The starting design, a 90-residue minibinder, lay with its first two helices against an ABM domain-containing protein from Allomuricauda nanhaiensis.

Target sequence: MKNRVLLILLSVLVGNLACKKPKTNNTMIIEITKFQLKDGVTEDIFNQASLEFNKNYCSRCEGLVRRHLVKTDNGYMDIFLWKSREHVEKVQETFMQDEDAMKFASMIDTVGFEMKNYEAVGIYNFNN

Starting design: MKKEKREELADLTILMAKIRLQRKKSGGGRKALISLENMKEAIANYAYKHLGIPREEVINAMRKYLKQIKAKWDDMSEEELVALVEKYFL

Computed backbone of the complex, before any changes:
């Protein structure tokens, strides 16, 4: 069983299986949250919390490429571009350990809160 | 603990659980999902740092609810989560 011929055959079989493995997932992820502010939270208070969240947490998030905080007719959308699904998956535990992230989250009304993750099939940047 | 502070902690708990559910639906692995123990610690830390409530007081208040939440943590609908948090946390 442990002769050189057996070890060589196992190496060849593993190599062939490795060639058939699924592609690594390097697809970028767009994460979109949609929400309203809790009663009593002003835009000024929220914007300041967003700046601190951005400065103290987002700026250090591995794999976070871009963030757009958007004002909508009924509230806000926060749009994140992540390098991969793995990077997005790490966020929830680090988010909950960060004081500025949790303070930002505490201002969000849970009623109507939505979050969706999308695989980005194309990302196009321009220097116009 | 004052009612307003309990409501804030309940709301934060609901939001974090909604995030977990949405990431599960989006194909997140189990490593991506927050454990209930880490949720408890994060809520207790928030309450201490931002609401001035001792960590032990929050943890004790949540202890009864953790058994109910743990049983359904991965499969709970939004309605079930809200009802459970309201019943046991508020």
């Amino acid at each position: 069983m442990k002769n050189r011929v057996l070890l060589i055959l196992l190496s060849v079989l593993v190599g062939n299986l490795a060639c058939k493995k699924p592609k690594t997932n390097n697809t970028m992820i767009i994460e979109i949250t949609k929400f309203q502010l809790k009663d009593g939270v002003t835009e000024d208070i929220f914007n300041q919390a967003s700046l601190e969240f951005n400065k103290n947490y987002c700026s250090r998030c591995e794999g976070l490429v871009r963030r757009h905080l958007v004002k909508t007719d009924n509230g806000y959308m926060d749009i994140f571009l992540w390098k991969s699904r793995e990077h997005v998956e790490k966020v929830q535990e680090t988010f909950m350990q960060d004081e500025d992230a949790m303070k930002f989250a505490s201002m969000i009304d849970t009623v109507g809160f939505e979050m969706k993750n999308y695989e980005a099939v194309g990302i196009y940047n321009f220097n116009n | 603990m004052k009612k307003e502070k309990r409501e804030e902690l309940a709301d934060l708990t609901i939001l974090m659980a909604k995030i977990r559910l949405q990431r599960k639906k989006s194909g997140g692995g189990r490593k991506a999902l927050i454990s209930l123990e880490n949720m408890k610690e994060a809520i207790a830390n928030y309450a201490y740092k931002h609401l001035g409530i001792p960590r032990e007081e929050v943890i004790n208040a949540m202890r009864k609810y953790l058994k109910q939440i743990k049983a359904k943590w991965d499969d709970m609908s939004e309605e079930e989560l809200v009802a459970l948090v309201e019943k046991y946390f508020l």

On binder helix 1, Leu12, Leu15, Met16 and Ile19 covered a hydrophobic target patch formed by Phe95, Met96, Met102, Ala105, Ile108, Phe113 and Met115. Helix 2 added Met39, Ala42 and Tyr46. Around the edge, binder Asp11, Arg23 and Lys49 formed salt bridges with target Lys38, Glu31 and Glu99, respectively. Every structure and outcome here reflects a computed picture of the interface rather than a laboratory measurement.

## Design 1: positions 12 and 46

Binder leucine 12 went to tyrosine and tyrosine 46 to phenylalanine. The leucine had touched target Met102 and Ala105, and the tyrosine target Met102 and Ser106. The pair was predicted to be neutral and was dropped. Tyr12 left target Ala105 but hydrogen-bonded to the Met96 backbone, perhaps an even trade, while Phe46 kept the same partners.

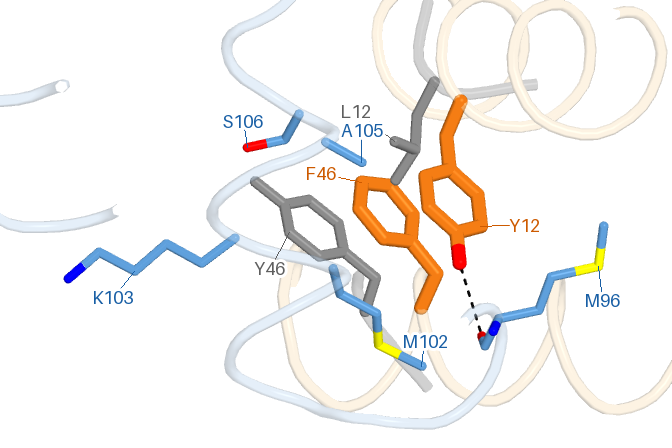
Leucine 12 to tyrosine and tyrosine 46 to phenylalanine, old side chains gray and new orange, with target Met96, Met102 and Ser106 in blue. The close-ups each come from a single predicted structure, whose polar contacts are dashed; only those that persist from model to model count as bonds in the text.

## Design 2: position 12

Swapping leucine 12 to asparagine, beside target Met102 and Ala105, was predicted to be strongly deleterious. The binder could no longer be placed reliably. A small polar amide probably suited this greasy spot less than leucine or a tyrosine ring.

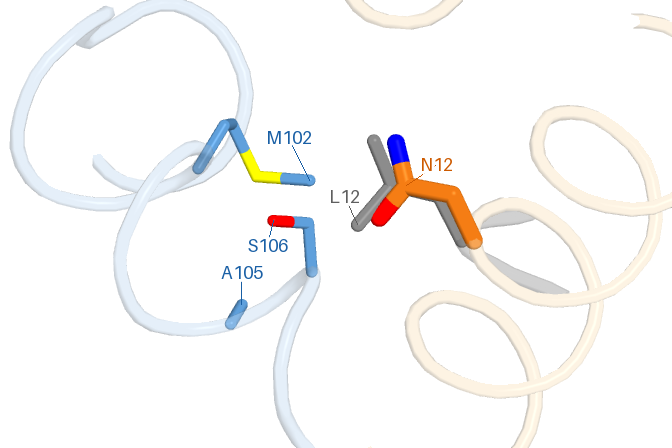
Leucine 12 to asparagine, near target Met102, Ala105 and Ser106.

## Design 3: position 19

Isoleucine 19, resting on target Phe113 and Met115, went to methionine. The swap was predicted to be beneficial and gave a new running best. Met19 had the same partners, so its flexible, unbranched chain may simply have fitted them better.

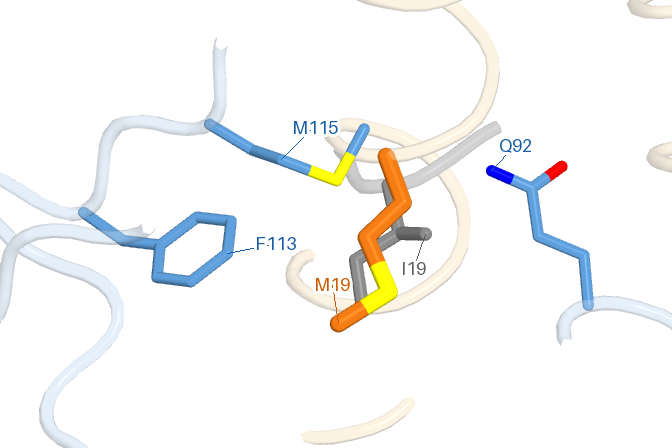
Isoleucine 19 to methionine, near target Phe113 and Met115.

## Design 4: positions 15, 28 and 42

This design changed leucine 15 to isoleucine, glycine 28 to leucine and alanine 42 to serine. Leu15 had met target Ala105, Ile108 and Phe113, Ala42 had met target Met96, and the loop glycine had no lasting partner.

Predicted to be beneficial, all three were carried forward. Ile15 exchanged target Ala105 for Thr110, Leu28 reached target Arg85 and Asn117, and Ser42 stayed against target Met96. The added loop packing plausibly helped, though no swap was tested alone.

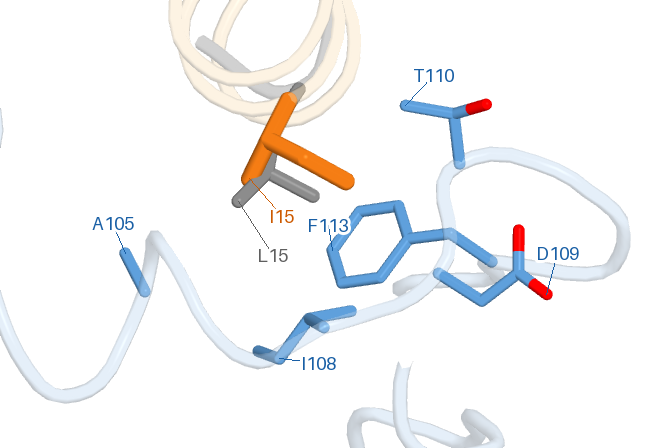
Leucine 15 to isoleucine, near target Ile108, Thr110 and Phe113.

## Design 5: position 20

Arginine 20, which lay against target Gln92 and hydrogen-bonded to its backbone, became glutamine. This was predicted to be beneficial and joined the running best. Gln20 hydrogen-bonded to target Gln92 and also touched Met96, while binder Met19 reached target Phe95. The shorter side chain may have let helix 1 settle more snugly.

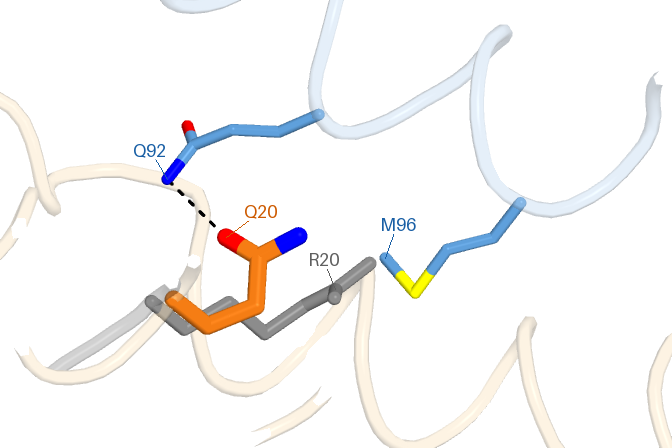
Arginine 20 to glutamine, near target Gln92 and Met96.

## Design 6: positions 11, 31 and 49

The swaps were aspartate 11 to leucine, lysine 31 to leucine and lysine 49 to tyrosine. The old residues had formed salt bridges with target Lys38, Glu93 and Glu99, respectively. The set was predicted to be strongly deleterious, and no dependable binding arrangement emerged. Losing those charge pairs together was the likely cause.

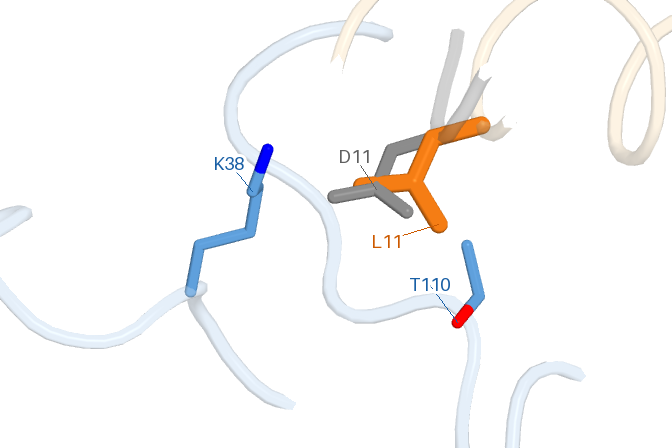
Aspartate 11 to leucine, laid onto the earlier design's pose, near target Lys38 and Thr110.

## Design 7: position 50

On helix 2, histidine 50, which only grazed target Glu99, went to tyrosine. The design was predicted to be beneficial and became the running best. Tyr50 leaned against that glutamate and hydrogen-bonded to it, probably thanks to the longer reach of its hydroxyl.

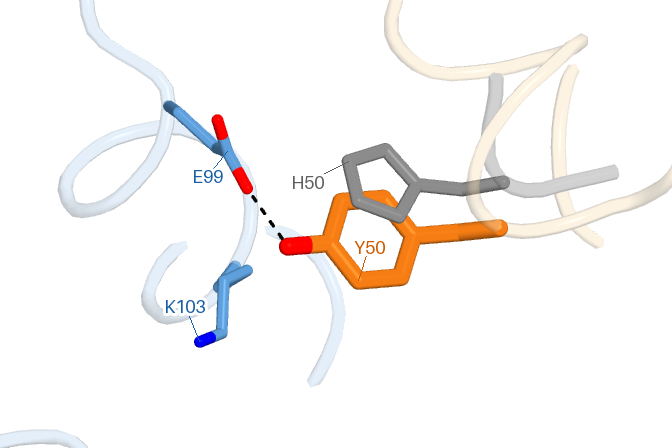
Histidine 50 to tyrosine, near target Glu99 and Lys103.

## Design 8: positions 43 and 65

Isoleucine 43 went to leucine and tyrosine 65 to phenylalanine. The first had brushed target Met102, while the second, on helix 3, had no stable target contact. The pair was predicted to be beneficial and was kept. Binder Leu43 and Met39 now both pressed on target Met102. Better enclosure of that methionine seemed the likely reason, although Phe65, still off the interface, could have acted through the fold.

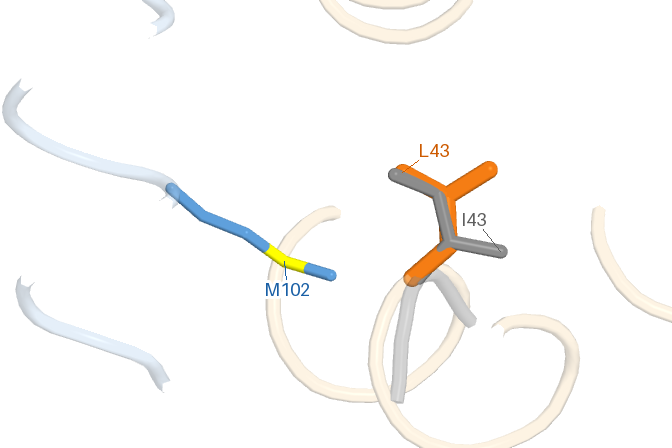
Isoleucine 43 to leucine, near target Met102.

## Design 9: positions 16, 20 and 31

This design changed methionine 16 to tyrosine, glutamine 20 to aspartate and lysine 31 to asparagine. Met16 had nestled among target Phe95, Met96 and Met102, Gln20 had touched target Gln92 and Met96, and Lys31 had paired with target Glu93.

The combination was predicted to be strongly deleterious. Tyr16 kept its neighbours and added a hydrogen bond to the target Met102 backbone, but Asp20 lost target Gln92 and Asn31 disengaged. Those losses, extra negative charge near an acidic surface, or the ring's bulk could each have contributed.

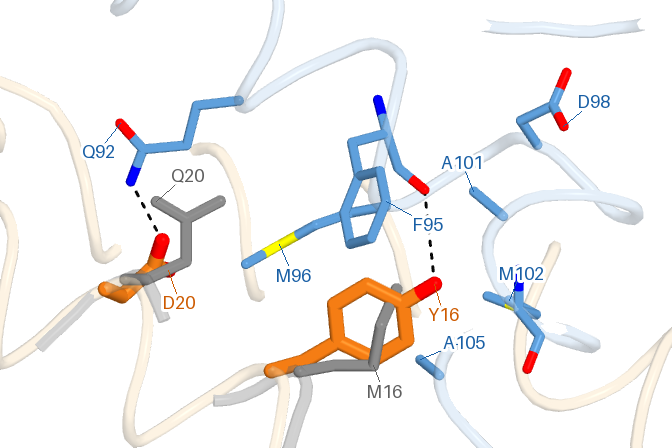
Methionine 16 to tyrosine and glutamine 20 to aspartate, near target Gln92, Phe95, Met96 and Met102.

## Design 10: positions 35 and 46

Serine 35, against target Gln92, went to alanine, and tyrosine 46 to phenylalanine. Tyr46 had rested on target Met102 and Lys103 and hydrogen-bonded to Ser106. The swaps were predicted to be neutral and were not kept. Ala35 skimmed target Met96, and Phe46 retained the ring contacts, which apparently sufficed.

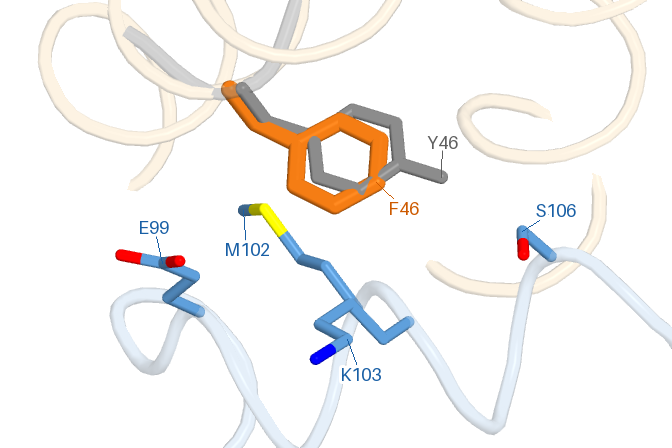
Tyrosine 46 to phenylalanine, near target Met102, Lys103 and Ser106.

## Design 11: position 46

Tyrosine 46 to phenylalanine was then tried alone, at the same site beside target Met102, Lys103 and Ser106. It too was predicted to be neutral and was set aside. The hydrogen bond vanished while the ring's packing remained, suggesting that the hydroxyl added little.

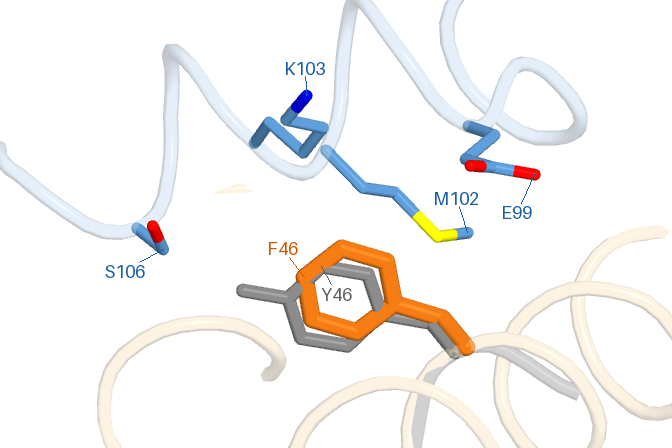
Tyrosine 46 to phenylalanine, with target Glu99, Met102, Lys103 and Ser106.

## Design 12: positions 14, 31 and 49

Isoleucine 14 went to alanine, lysine 31 to glutamate and lysine 49 to arginine. Their respective target partners had been Thr110, Glu93 and Glu99. The design was predicted to be deleterious. Ala14 kept its contact and Arg49 its salt bridge, but Glu31 lost its partner, and binder Tyr50 lost its hydrogen bond. Repulsion between Glu31 and target Glu93 was one plausible cause.

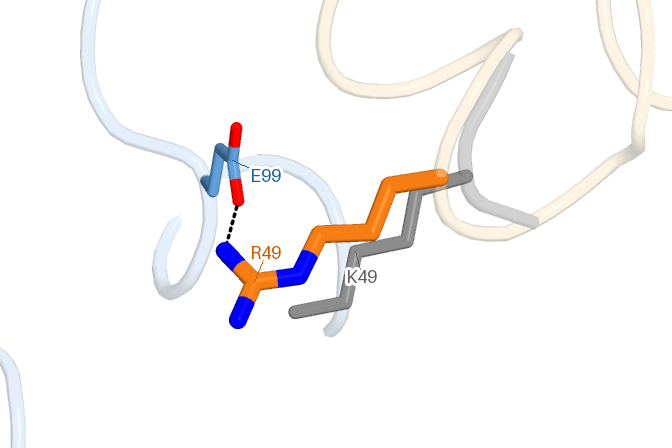
Lysine 49 to arginine, near target Glu99.

## Design 13: positions 11 and 15

The swaps were aspartate 11 to phenylalanine and isoleucine 15 to threonine. Asp11 had engaged target Lys38 and Thr110, and Ile15 target Ile108, Thr110 and Phe113. Together they were predicted to be strongly deleterious. Both new residues made only glancing contact, and binder Met19 lost target Phe113. Removing a salt bridge along with hydrophobic bulk probably loosened helix 1.

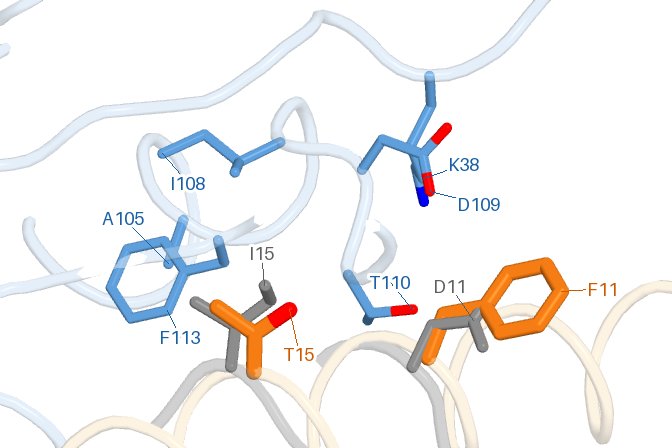
Isoleucine 15 to threonine and aspartate 11 to phenylalanine, near target Lys38, Ile108, Thr110 and Phe113.

## Design 14: position 86

Glutamate 86, on helix 4 and clear of the target, became lysine. The charge reversal was predicted to be neutral and was dropped. Lys86 was presumably too distant to matter.

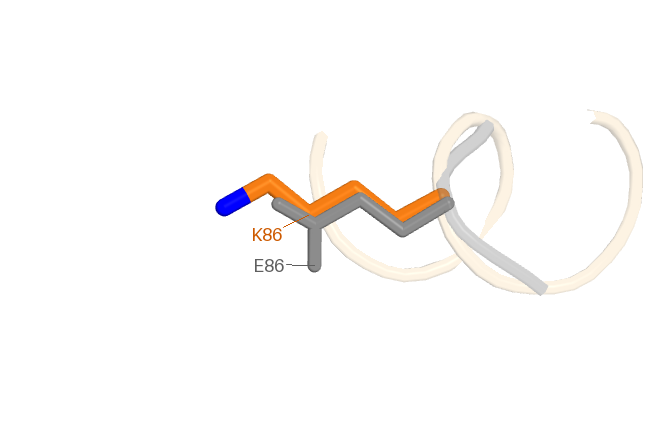
Glutamate 86 to lysine, with no target residue close enough to draw.

## Design 15: position 31

Swapping lysine 31 to arginine, opposite target Glu93, was predicted to be neutral, so the running best stood. Arg31 bridged to target Glu89 as well as Glu93, suggesting that positive charge mattered more than which residue supplied it.

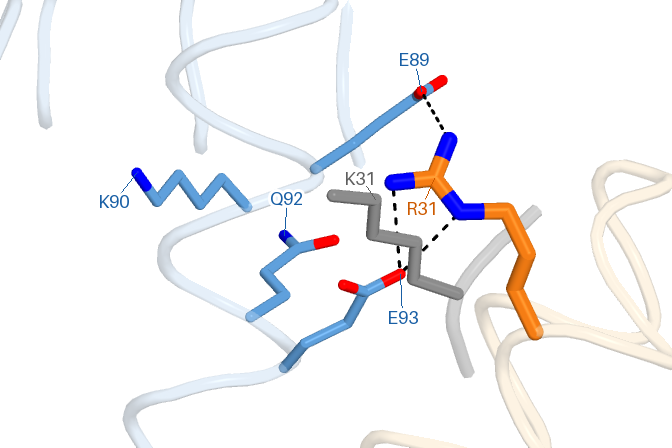
Lysine 31 to arginine, near target Glu89 and Glu93.

## Design 16: position 48

Tyrosine 48, on helix 2 but without a regular target partner, went to glutamate. Predicted to be neutral, the swap was not retained. Glu48 also stayed off the interface, the likely explanation.

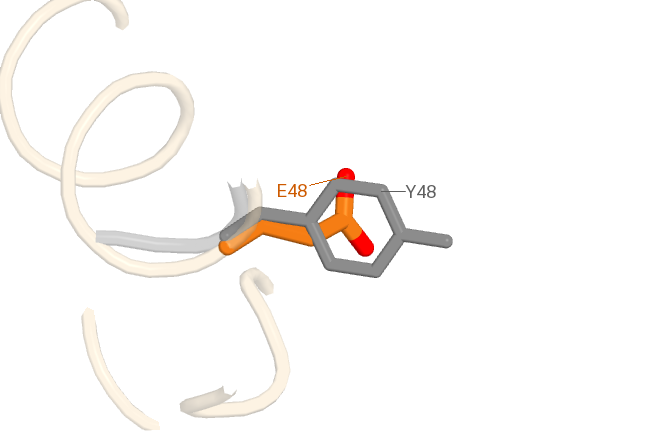
Tyrosine 48 to glutamate, with no target residue near enough to show.

## Design 17: position 35

Serine 35 to alanine, beside target Gln92, was predicted to be neutral on its own and was left out. Ala35 touched target Glu93 instead, so either small residue seemed to fit.

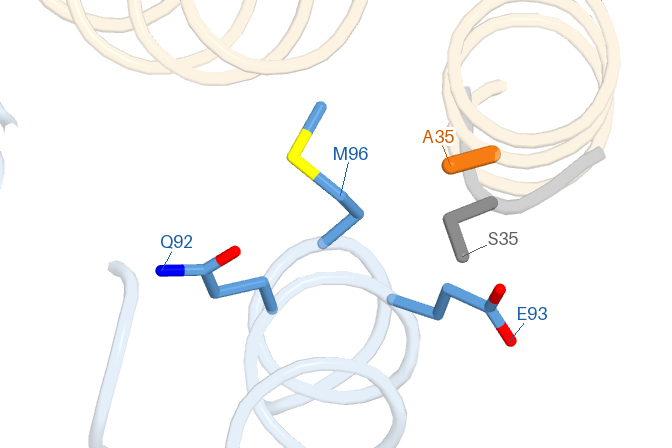
Serine 35 to alanine, near target Gln92, Glu93 and Met96.

## Design 18: positions 35 and 81

Serine 35 to alanine was paired with leucine 81 to valine. The serine had touched target Gln92, while the leucine, on helix 4, lay outside the interface. This was predicted to be neutral, leaving the running best unchanged. Ala35 again met target Glu93, and Val81 found no partner, probably disturbing little.

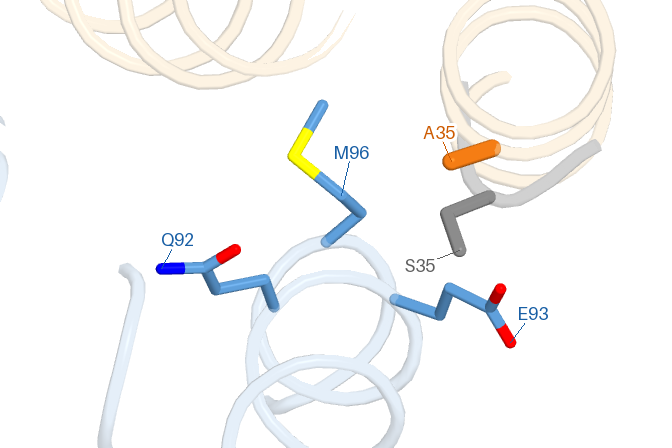
Serine 35 to alanine, with target Gln92, Glu93 and Met96.

## What the predictions favored

Design 8 was the overall best, and its accumulated swaps were predicted to be strongly beneficial relative to the start. It carried Ile15, Met19, Gln20, Leu28, Ser42, Leu43, Tyr50 and Phe65.

Final design: MKKEKREELADLTIIMAKMQLQRKKSGLGRKALISLENMKESLANYAYKYLGIPREEVINAMRKFLKQIKAKWDDMSEEELVALVEKYFL

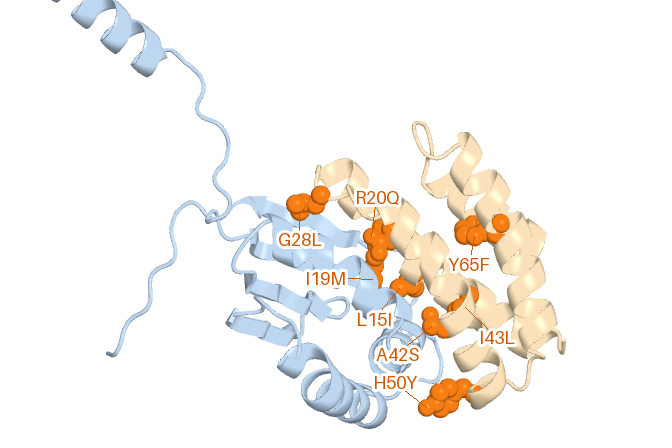
The final complex, with the target pale blue, the binder pale orange and side chains that differ from the start as orange spheres.

The predictions favored a hydrophobic stripe at binder positions 12, 15, 16 and 19, with methionine preferred to isoleucine at 19. Met39, Leu43 and an aromatic ring at 46 completed the cover over target Met102. At the rim, they favored glutamine at 20 beside target Gln92 and tyrosine at 50 beside target Glu99. Leucine at 28 was supported only as part of a group.

They also favored complementary charges: aspartate at 11 facing target Lys38, lysine or arginine at 31 facing target Glu93, and a positive residue at 49 facing target Glu99, although those charges were only ever removed in combined swaps. The changes predicted to be worth avoiding were small polar residues in the hydrophobic stripe and combinations that stripped or reversed the rim's charges.